Engineer: The target is a DUF3630 domain-containing protein from Oceanisphaera.

Target sequence: MIHWPALVSSEQGADYACVAEFNALEDQRLWPGCRLVDSEGWVYLLSQASDGDLYWHRQPELVSLLELNHELKRYAANLGVCCTGKLAIRTLAEAFALVEWLEQQ

Starting nanobody, numbered sequentially along the chain: QVQLVESGGGLVRTGGSLRLSCAASGSISSIYYWKWYRQAPGLQREWIATIILDSTIVYASSVEGRFTGSRENEETVYLYLNNLEPEDTAVYYCEVTFRGSTESYWGQGTQVTVSS

Co-folded model of the target and the binder:
Amino acid sequence: MIHWPALVSSEQGADYACVAEFNALEDQRLWPGCRLVDSEGWVYLLSQASDGDLYWHRQPELVSLLELNHELKRYAANLGVCCTGKLAIRTLAEAFALVEWLEQQ
Amino acid sequence: QVQLVESGGGLVRTGGSLRLSCAASGSISSIYYWKWYRQAPGLQREWIATIILDSTIVYASSVEGRFTGSRENEETVYLYLNNLEPEDTAVYYCEVTFRGSTESYWGQGTQVTVSS
């Protein structure tokens, strides 16, 4: 069960969105290999069943804040938010708040 | 319902340093973003830095490496201004935004003047 809100991304952190609830996923372009990090830090991978149906498959580990920090630095740089080289996210809540802030930029 | 007071501005020579403060009072427990802006005469207000929750900070390119933000506690943030140049002369403003709200609150500003 996904805990909302969640962060949804493509590979390599090229695109991040904060999604408030399940129904809001309709606004995202999603394909197998997309990742989701829920509010409790669980990682999900968008996977395809043999019949072609897509589903979120929960991974066994919680998100690494170190890896998330690196991905969000790259995403912020892609958006033109200069000077994020010292970005040091210390909590999952800060990661969510940062993505929310970036969406407003 | 929330009052903000910026302080710490003043006259300083090129190369000098100042510490600005933004103190909040009132109903402050849910402050989500603390933002610093500045405005020079005749120019648009310029975003400088955002403190996100407690410790994550993003800086504008114009000030990175010279300015440092910090959150002291629930009521107060600082902005350390180093290696000041005449083009840093402006009124500096603090803005706070609460969790789950589009409303924001602004202070009256504090003047920083950098002489050559």

Analyst: All structures and outcomes here are computed, with binding judged from predicted interfaces rather than measured.

Engineer: What does Tyr33Thr do in the binder's CDR1?

Analyst: It is predicted to diminish binding. Tyr33 lies against the target's helical residues Ala97 and Trp101 and hydrogen-bonds to their backbone, whereas threonine only grazes Trp101. Binder Tyr32 gains a bond to that Ala97 backbone, but binder Asp54 loses its backbone bond to target Glu94. Threonine is probably too short to replace the ring, so Tyr33 stays.

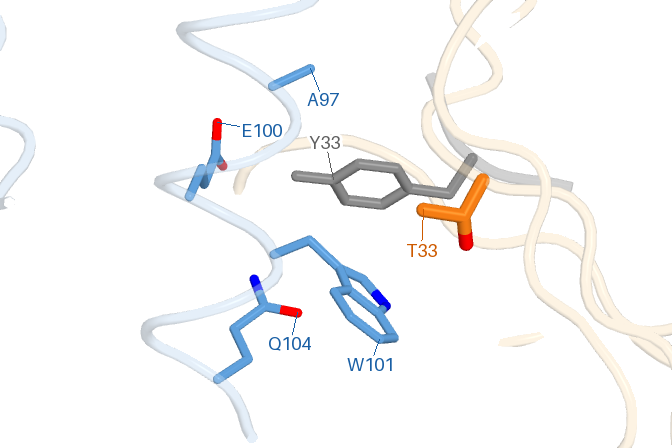
Tyr33Thr near target Ala97, Glu100, Trp101 and Gln104, with the old side chain gray, the new one orange and target residues blue. Here and below, any dashes link polar atoms that lie close in one sampled model; the description keeps to bonds found in a majority of the models.

Engineer: What about Leu53Met, Ser55Asn and Val58Pro in CDR2?

Analyst: The calculation disfavors this set. Methionine keeps leucine's contacts with target Ala93, Glu94 and Ala97, and proline adds Leu87 to valine's contact with Trp101. Asparagine reaches target Arg90 but retains only serine's backbone bond to Glu94, while binder Thr56 shifts its packing from Glu94 to Leu98. A looser hold on Glu94 may be the cost, though no mutation is isolated.

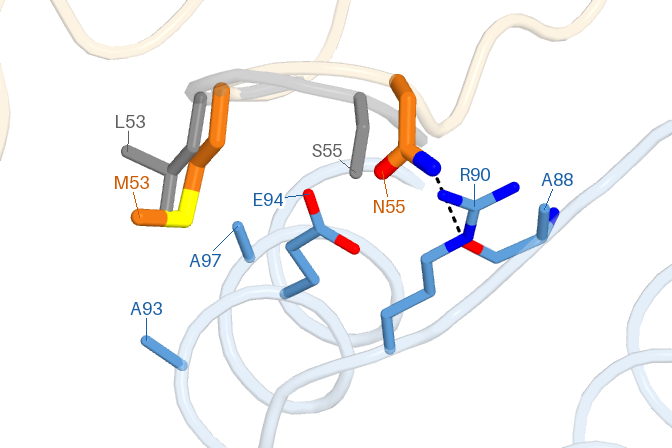
Leu53Met and Ser55Asn with target Ala88, Arg90, Ala93, Glu94 and Ala97.

Engineer: Suppose Ser29Thr in CDR1 joins Leu53Trp and Thr56Ser in CDR2.

Analyst: Predicted affinity is far lower, and the model cannot place the binder reliably. Ser29 had no stable contact, but Leu53 rested on the target helix and Thr56 both packed against and bonded to Glu94. Tryptophan's bulk or the loss of threonine's methyl group could disturb that fit.

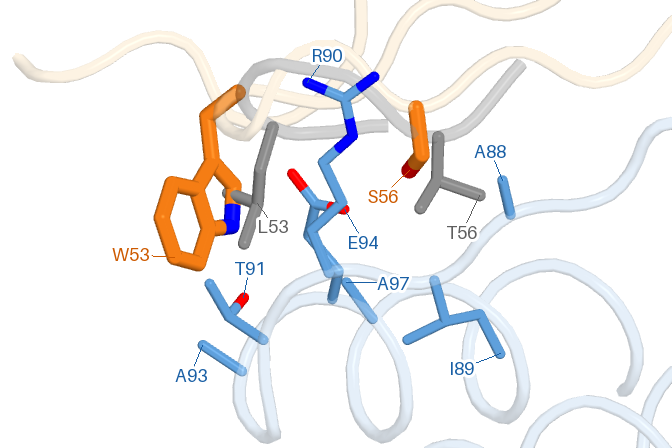
Leu53Trp and Thr56Ser overlaid on the earlier pose, near target Arg90, Ala93, Glu94 and Ala97.

Engineer: How do Thr50Trp, Ile52Leu and Ile57Trp fare in CDR2?

Analyst: That variant is much less likely to bind, by the model, and has no dependable pose. Thr50 touched and hydrogen-bonded to target Trp101, Ile52 covered Ala97 and Leu98, and Ile57 brushed Leu87. A large ring at 50 might crowd Trp101, but any of the three could contribute.

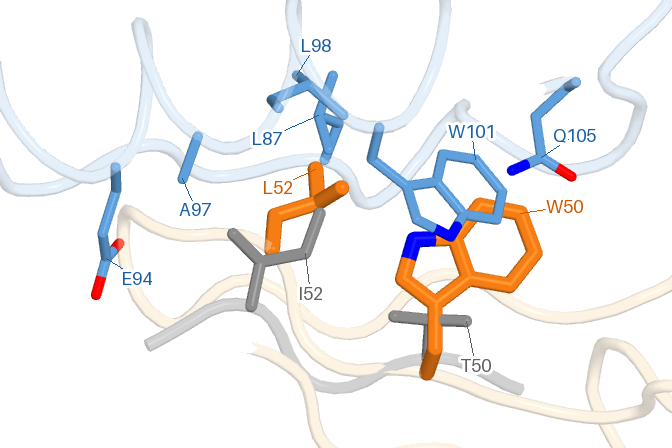
Ile52Leu and Thr50Trp overlaid on the earlier pose, near target Leu87, Ala97, Leu98 and Trp101.

Engineer: And Asp54Glu, in the same loop?

Analyst: It is predicted to boost binding and becomes the best design so far. Both residues make a backbone hydrogen bond to target Glu94, but aspartate also holds its negative charge close to that acid. Glutamate's extra methylene plausibly lets the charge swing away. The gain comes despite binder Tyr32 losing its bond to target Glu100.

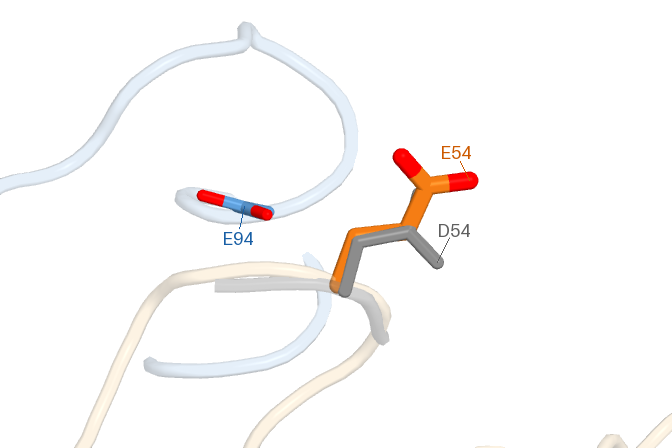
Asp54Glu beside target Glu94.

Engineer: With Glu54 in place, what does Arg99Glu do in CDR3?

Analyst: It is predicted to be severely damaging, leaving the binding position uncertain. Arg99 had no persistent target contact, so the contacts don't explain this. Swapping a positive charge for a negative one might be unwelcome opposite a helix carrying Glu94 and Glu100.

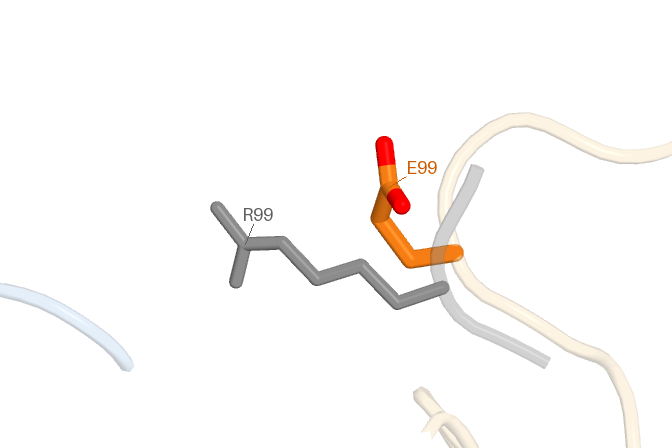
Arg99Glu overlaid on the earlier pose, with no target residue near enough to draw.

Engineer: Take Tyr33Phe in CDR1 with Leu53Gly and Glu54Pro in CDR2.

Analyst: The calculation strongly disfavors them, and no convincing complex forms. Phenylalanine lacks Tyr33's hydrogen-bonding hydroxyl, and glycine removes the side chain that covered target Ala93, Glu94 and Ala97. Proline has no amide hydrogen, which could cost position 54 its backbone bond to Glu94. Their effects cannot be separated.

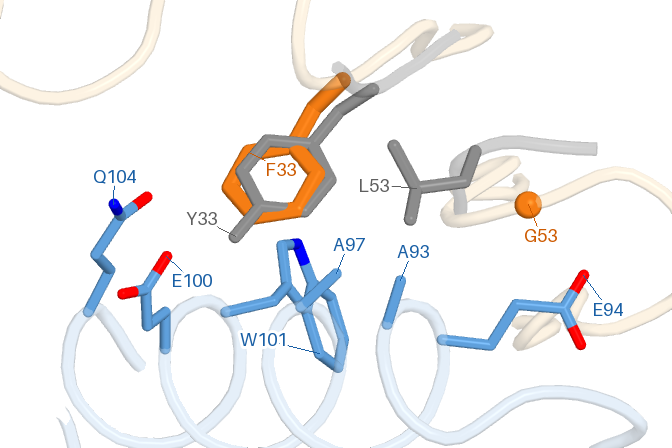
Tyr33Phe and Leu53Gly with target Ala93, Glu94, Ala97, Glu100 and Trp101.

Engineer: What if the step is Tyr33Ile, Leu53Tyr and Thr56Leu?

Analyst: Predicted affinity is lower. Isoleucine touches target Trp101 but gives up Tyr33's hydrogen bonds and Ala97 contact, while Tyr53 covers the same residues as leucine did. Leu56 reaches target Leu87 and Ile89 but loses threonine's bond to Glu94, and the backbone bonds from binder Glu54 and Ser55 go too. The added nonpolar contact apparently cannot make up for these losses.

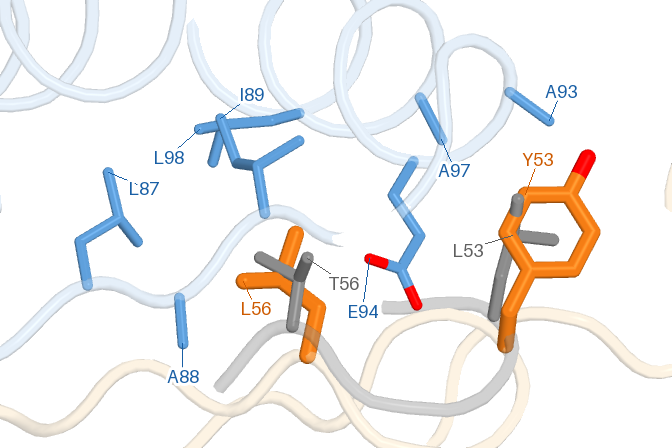
Thr56Leu and Leu53Tyr with target Leu87, Ile89, Ala93, Glu94 and Ala97.

Engineer: How about Ser55Trp, Thr56Tyr and Val58Tyr in CDR2?

Analyst: These are predicted to diminish binding sharply, with no trustworthy pose. Ser55 and Thr56 offered small hydroxyl groups to target Glu94, and Val58 sat against Trp101. Three aromatic rings may simply not fit where those compact side chains did.

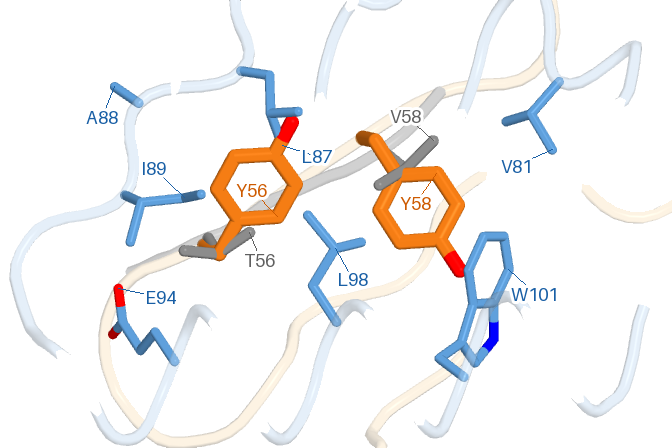
Val58Tyr and Thr56Tyr overlaid on the earlier pose, near target Val81, Leu87, Glu94, Leu98 and Trp101.

Engineer: What comes of Tyr32Phe in CDR1 plus Ser55Val and Ile57Leu in CDR2?

Analyst: By the model, binding is far less likely, and the pose is unresolved. Tyr32 rested on target Ala97, and Ile57 hardly reached Leu87. The clearest chemical loss is Ser55's hydroxyl, since valine's side chain cannot hydrogen-bond to Glu94, but this step doesn't single it out.

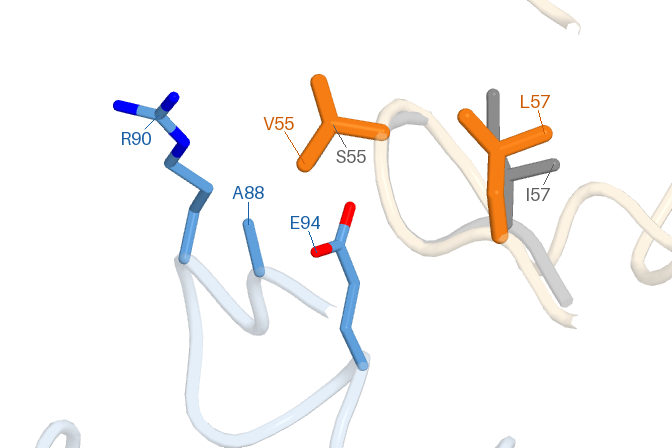
Ser55Val and Ile57Leu with target Ala88, Arg90 and Glu94.

Engineer: And Tyr32Phe with Ile52Leu and Tyr59Phe, both in CDR2?

Analyst: Predicted affinity falls steeply, and the binder finds no settled position. Ile52 nestled against target Ala97, Leu98 and Trp101, Tyr32 touched Ala97, and Tyr59 skimmed Cys82 and Cys83. Leucine's different branching may fit the helix poorly, though the two missing hydroxyls could also matter.

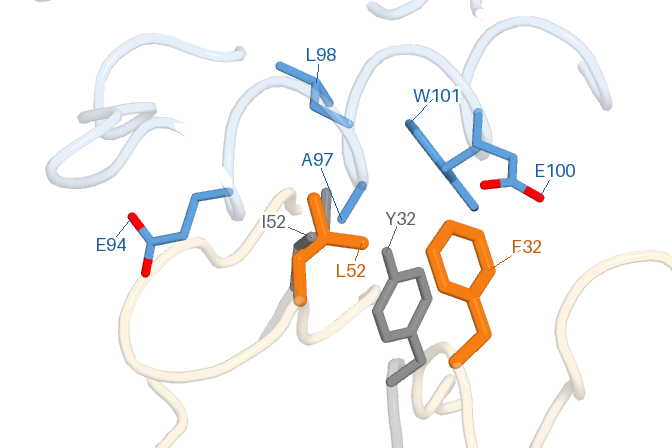
Ile52Leu and Tyr32Phe with target Glu94, Ala97, Leu98, Glu100 and Trp101.

Engineer: What does Tyr59Gly do alone?

Analyst: It is predicted to be damaging. Tyrosine lightly touched Cys82 and Cys83 in a target loop, and glycine only grazes Cys82. Binder Ser55, Val58 and Glu64 actually gain contacts, so the interface offers little explanation. The ring may help support the binder's own structure.

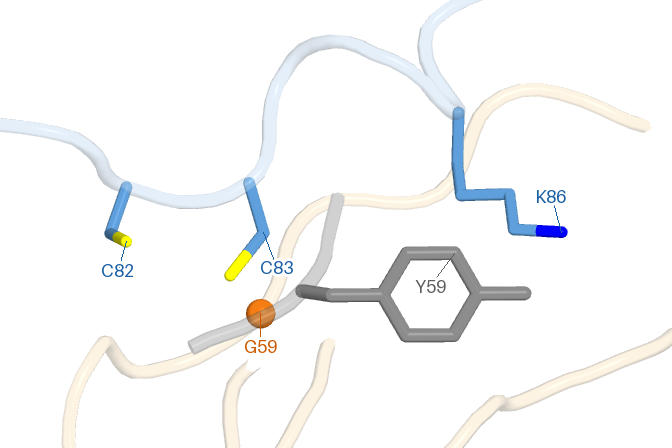
Tyr59Gly with target Cys82, Cys83 and Lys86.

Engineer: How does Glu54Tyr compare in CDR2?

Analyst: The calculation disfavors it, so Glu54 stays. The backbone bond to target Glu94 survives, binder Tyr32 regains its bond to Glu100, and binder Ser55 touches Arg90. These contacts don't account for the decline, but evidently removing the negative charge at 54 is not enough to help.

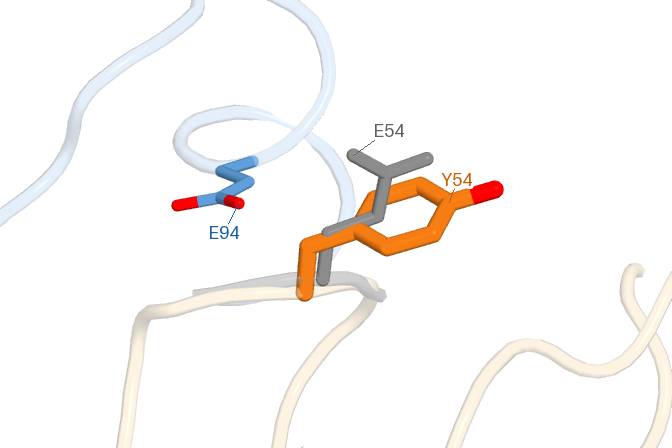
Glu54Tyr beside target Glu94.

Engineer: What about Ile57Val in that loop?

Analyst: It is predicted to be tolerated, with essentially no change. Isoleucine brushed target Leu87, and valine brushes Lys86 and Leu87, as suits a peripheral position. A salt bridge appears between binder Arg99 and target Glu100 without a clear benefit, and the best design so far is unchanged.

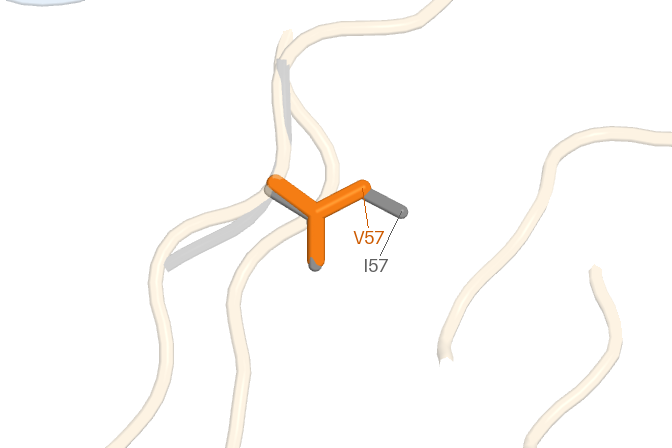
Ile57Val, with no target residue close enough to show.

Engineer: And Ser30Asn in CDR1?

Analyst: Predicted affinity stays about the same. Neither residue makes a lasting target contact, so exchanging one small polar side chain for another probably matters little. The mutation is not carried forward.

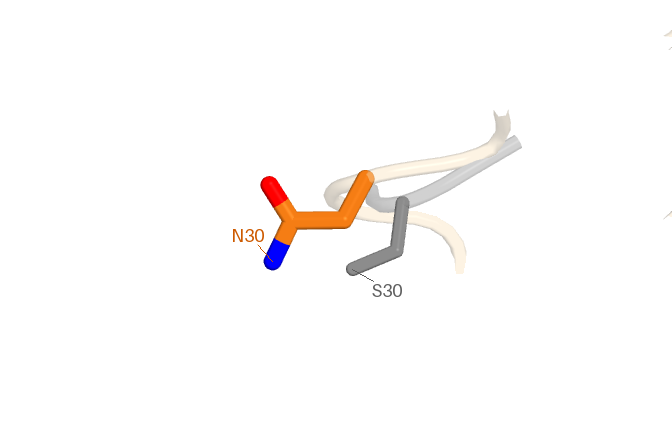
Ser30Asn, with no target residue within drawing range.

Engineer: What happens with Tyr32Lys, Ile57Val and Arg99Glu, one in each CDR?

Analyst: The combination is predicted to be advantageous, and all three enter the best design so far. Lysine keeps tyrosine's contact with target Ala97 and adds a salt bridge to Glu100, while binder Val58 gains Cys83. Val57 remains peripheral, and Glu99 has no steady contact.

Engineer: How does that square with the earlier single mutations?

Analyst: Alone, Ile57Val was neutral and Arg99Glu was heavily disfavored. That points toward Lys32, whose positive charge may make up for the lost arginine. But Tyr32Lys never appears alone, so this remains an inference.

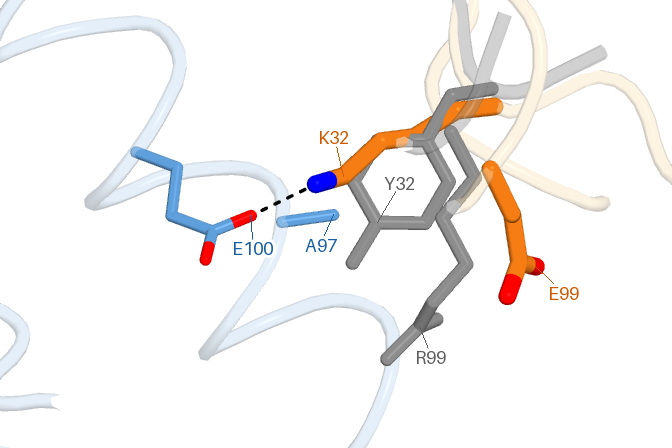
Tyr32Lys and Arg99Glu with target Ala97 and Glu100.

Engineer: On that design, what does Val58Phe do in CDR2?

Analyst: It is predicted to diminish binding greatly. Valine touched target Cys83 and Trp101, whereas phenylalanine reaches Ala76, Val81, Thr84, Leu87, Leu98 and Trp101. Meanwhile, binder Ser55 loses its backbone bond to Glu94, and Thr56 loses a hydrogen bond and its packing there. The ring seems to gain its contacts by levering CDR2 away from Glu94, so Val58 stays.

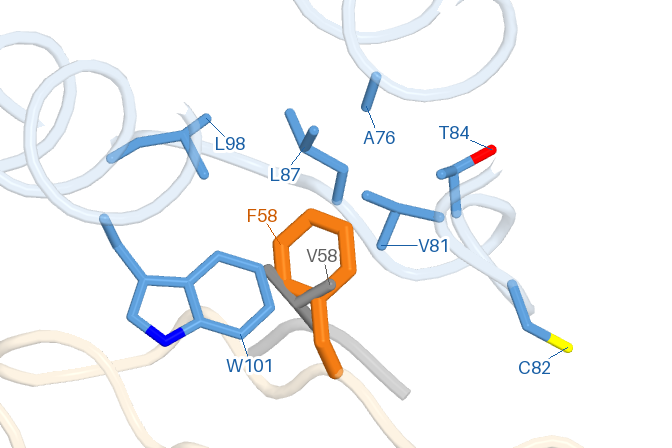
Val58Phe among target Ala76, Val81, Cys82, Thr84, Leu87, Leu98 and Trp101.

Engineer: And Ile52Ala, also in CDR2?

Analyst: The binder becomes far less likely to bind, by the model, with no reliable placement. Ile52 covered target Ala97 and Leu98, and alanine's lone methyl probably leaves a gap over that nonpolar patch. Ile52 is retained.

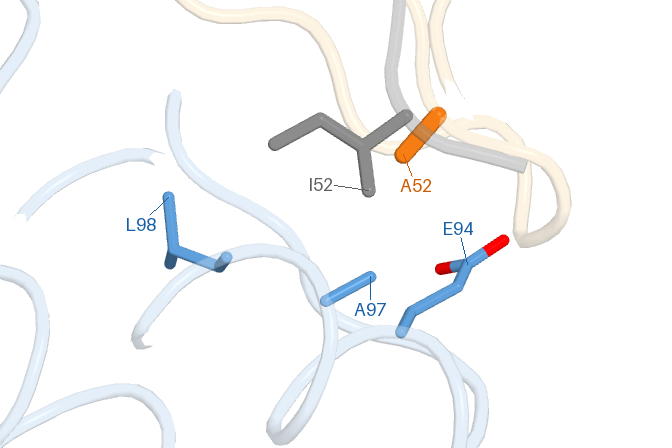
Ile52Ala overlaid on the earlier pose, near target Glu94, Ala97 and Leu98.

Engineer: Which design comes out best overall?

Analyst: The one carrying Tyr32Lys, Asp54Glu, Ile57Val and Arg99Glu. Its predicted binding is far better than the starting design's, and its interface is modelled confidently.

Final sequence: QVQLVESGGGLVRTGGSLRLSCAASGSISSIKYWKWYRQAPGLQREWIATIILESTVVYASSVEGRFTGSRENEETVYLYLNNLEPEDTAVYYCEVTFEGSTESYWGQGTQVTVSS

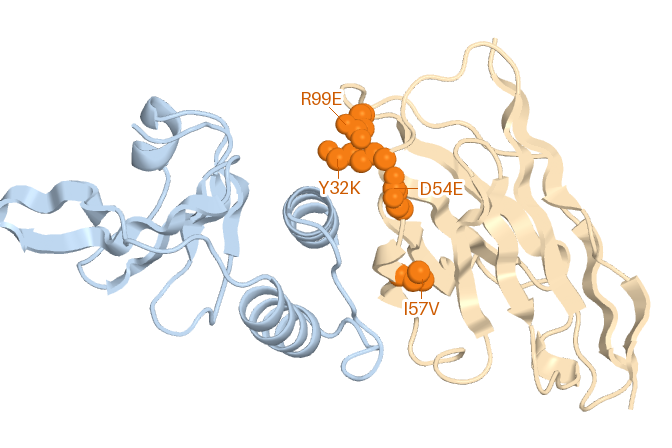
The whole final complex, target pale blue and binder pale orange, with side chains that differ from the start as orange spheres.

Engineer: So what does this target want from a binder?

Analyst: The predictions favor a close fit along the target helix from Ala93 to Trp101. Its nonpolar face takes Tyr33, with both ring and hydrogen bonds, plus medium-sized hydrophobic residues in Ile52 and Leu53. Target Trp101 is also surrounded by binder Trp47, Thr50 and a compact Val58. At the edge, binder Tyr59, Ser61 and Glu64 meet the target loop at Cys82, Cys83 and Lys86.

The target's acids call for polar partners. For Glu94, the predictions favor CDR2 backbone bonds and the small hydroxyl side chains of Ser55 and Thr56, with glutamate preferred to aspartate or tyrosine at 54. For Glu100, they favor lysine at 32, at least alongside Val57 and Glu99. Binder positions 30 and 57 tolerate the conservative swaps seen here.

They disfavor shrinking Tyr33, Ile52 or Tyr59, placing an aromatic ring at 58, and reversing the charge at 99 on its own. Above all, they weigh against extra packing that comes at the expense of the hydrogen bonds to target Glu94.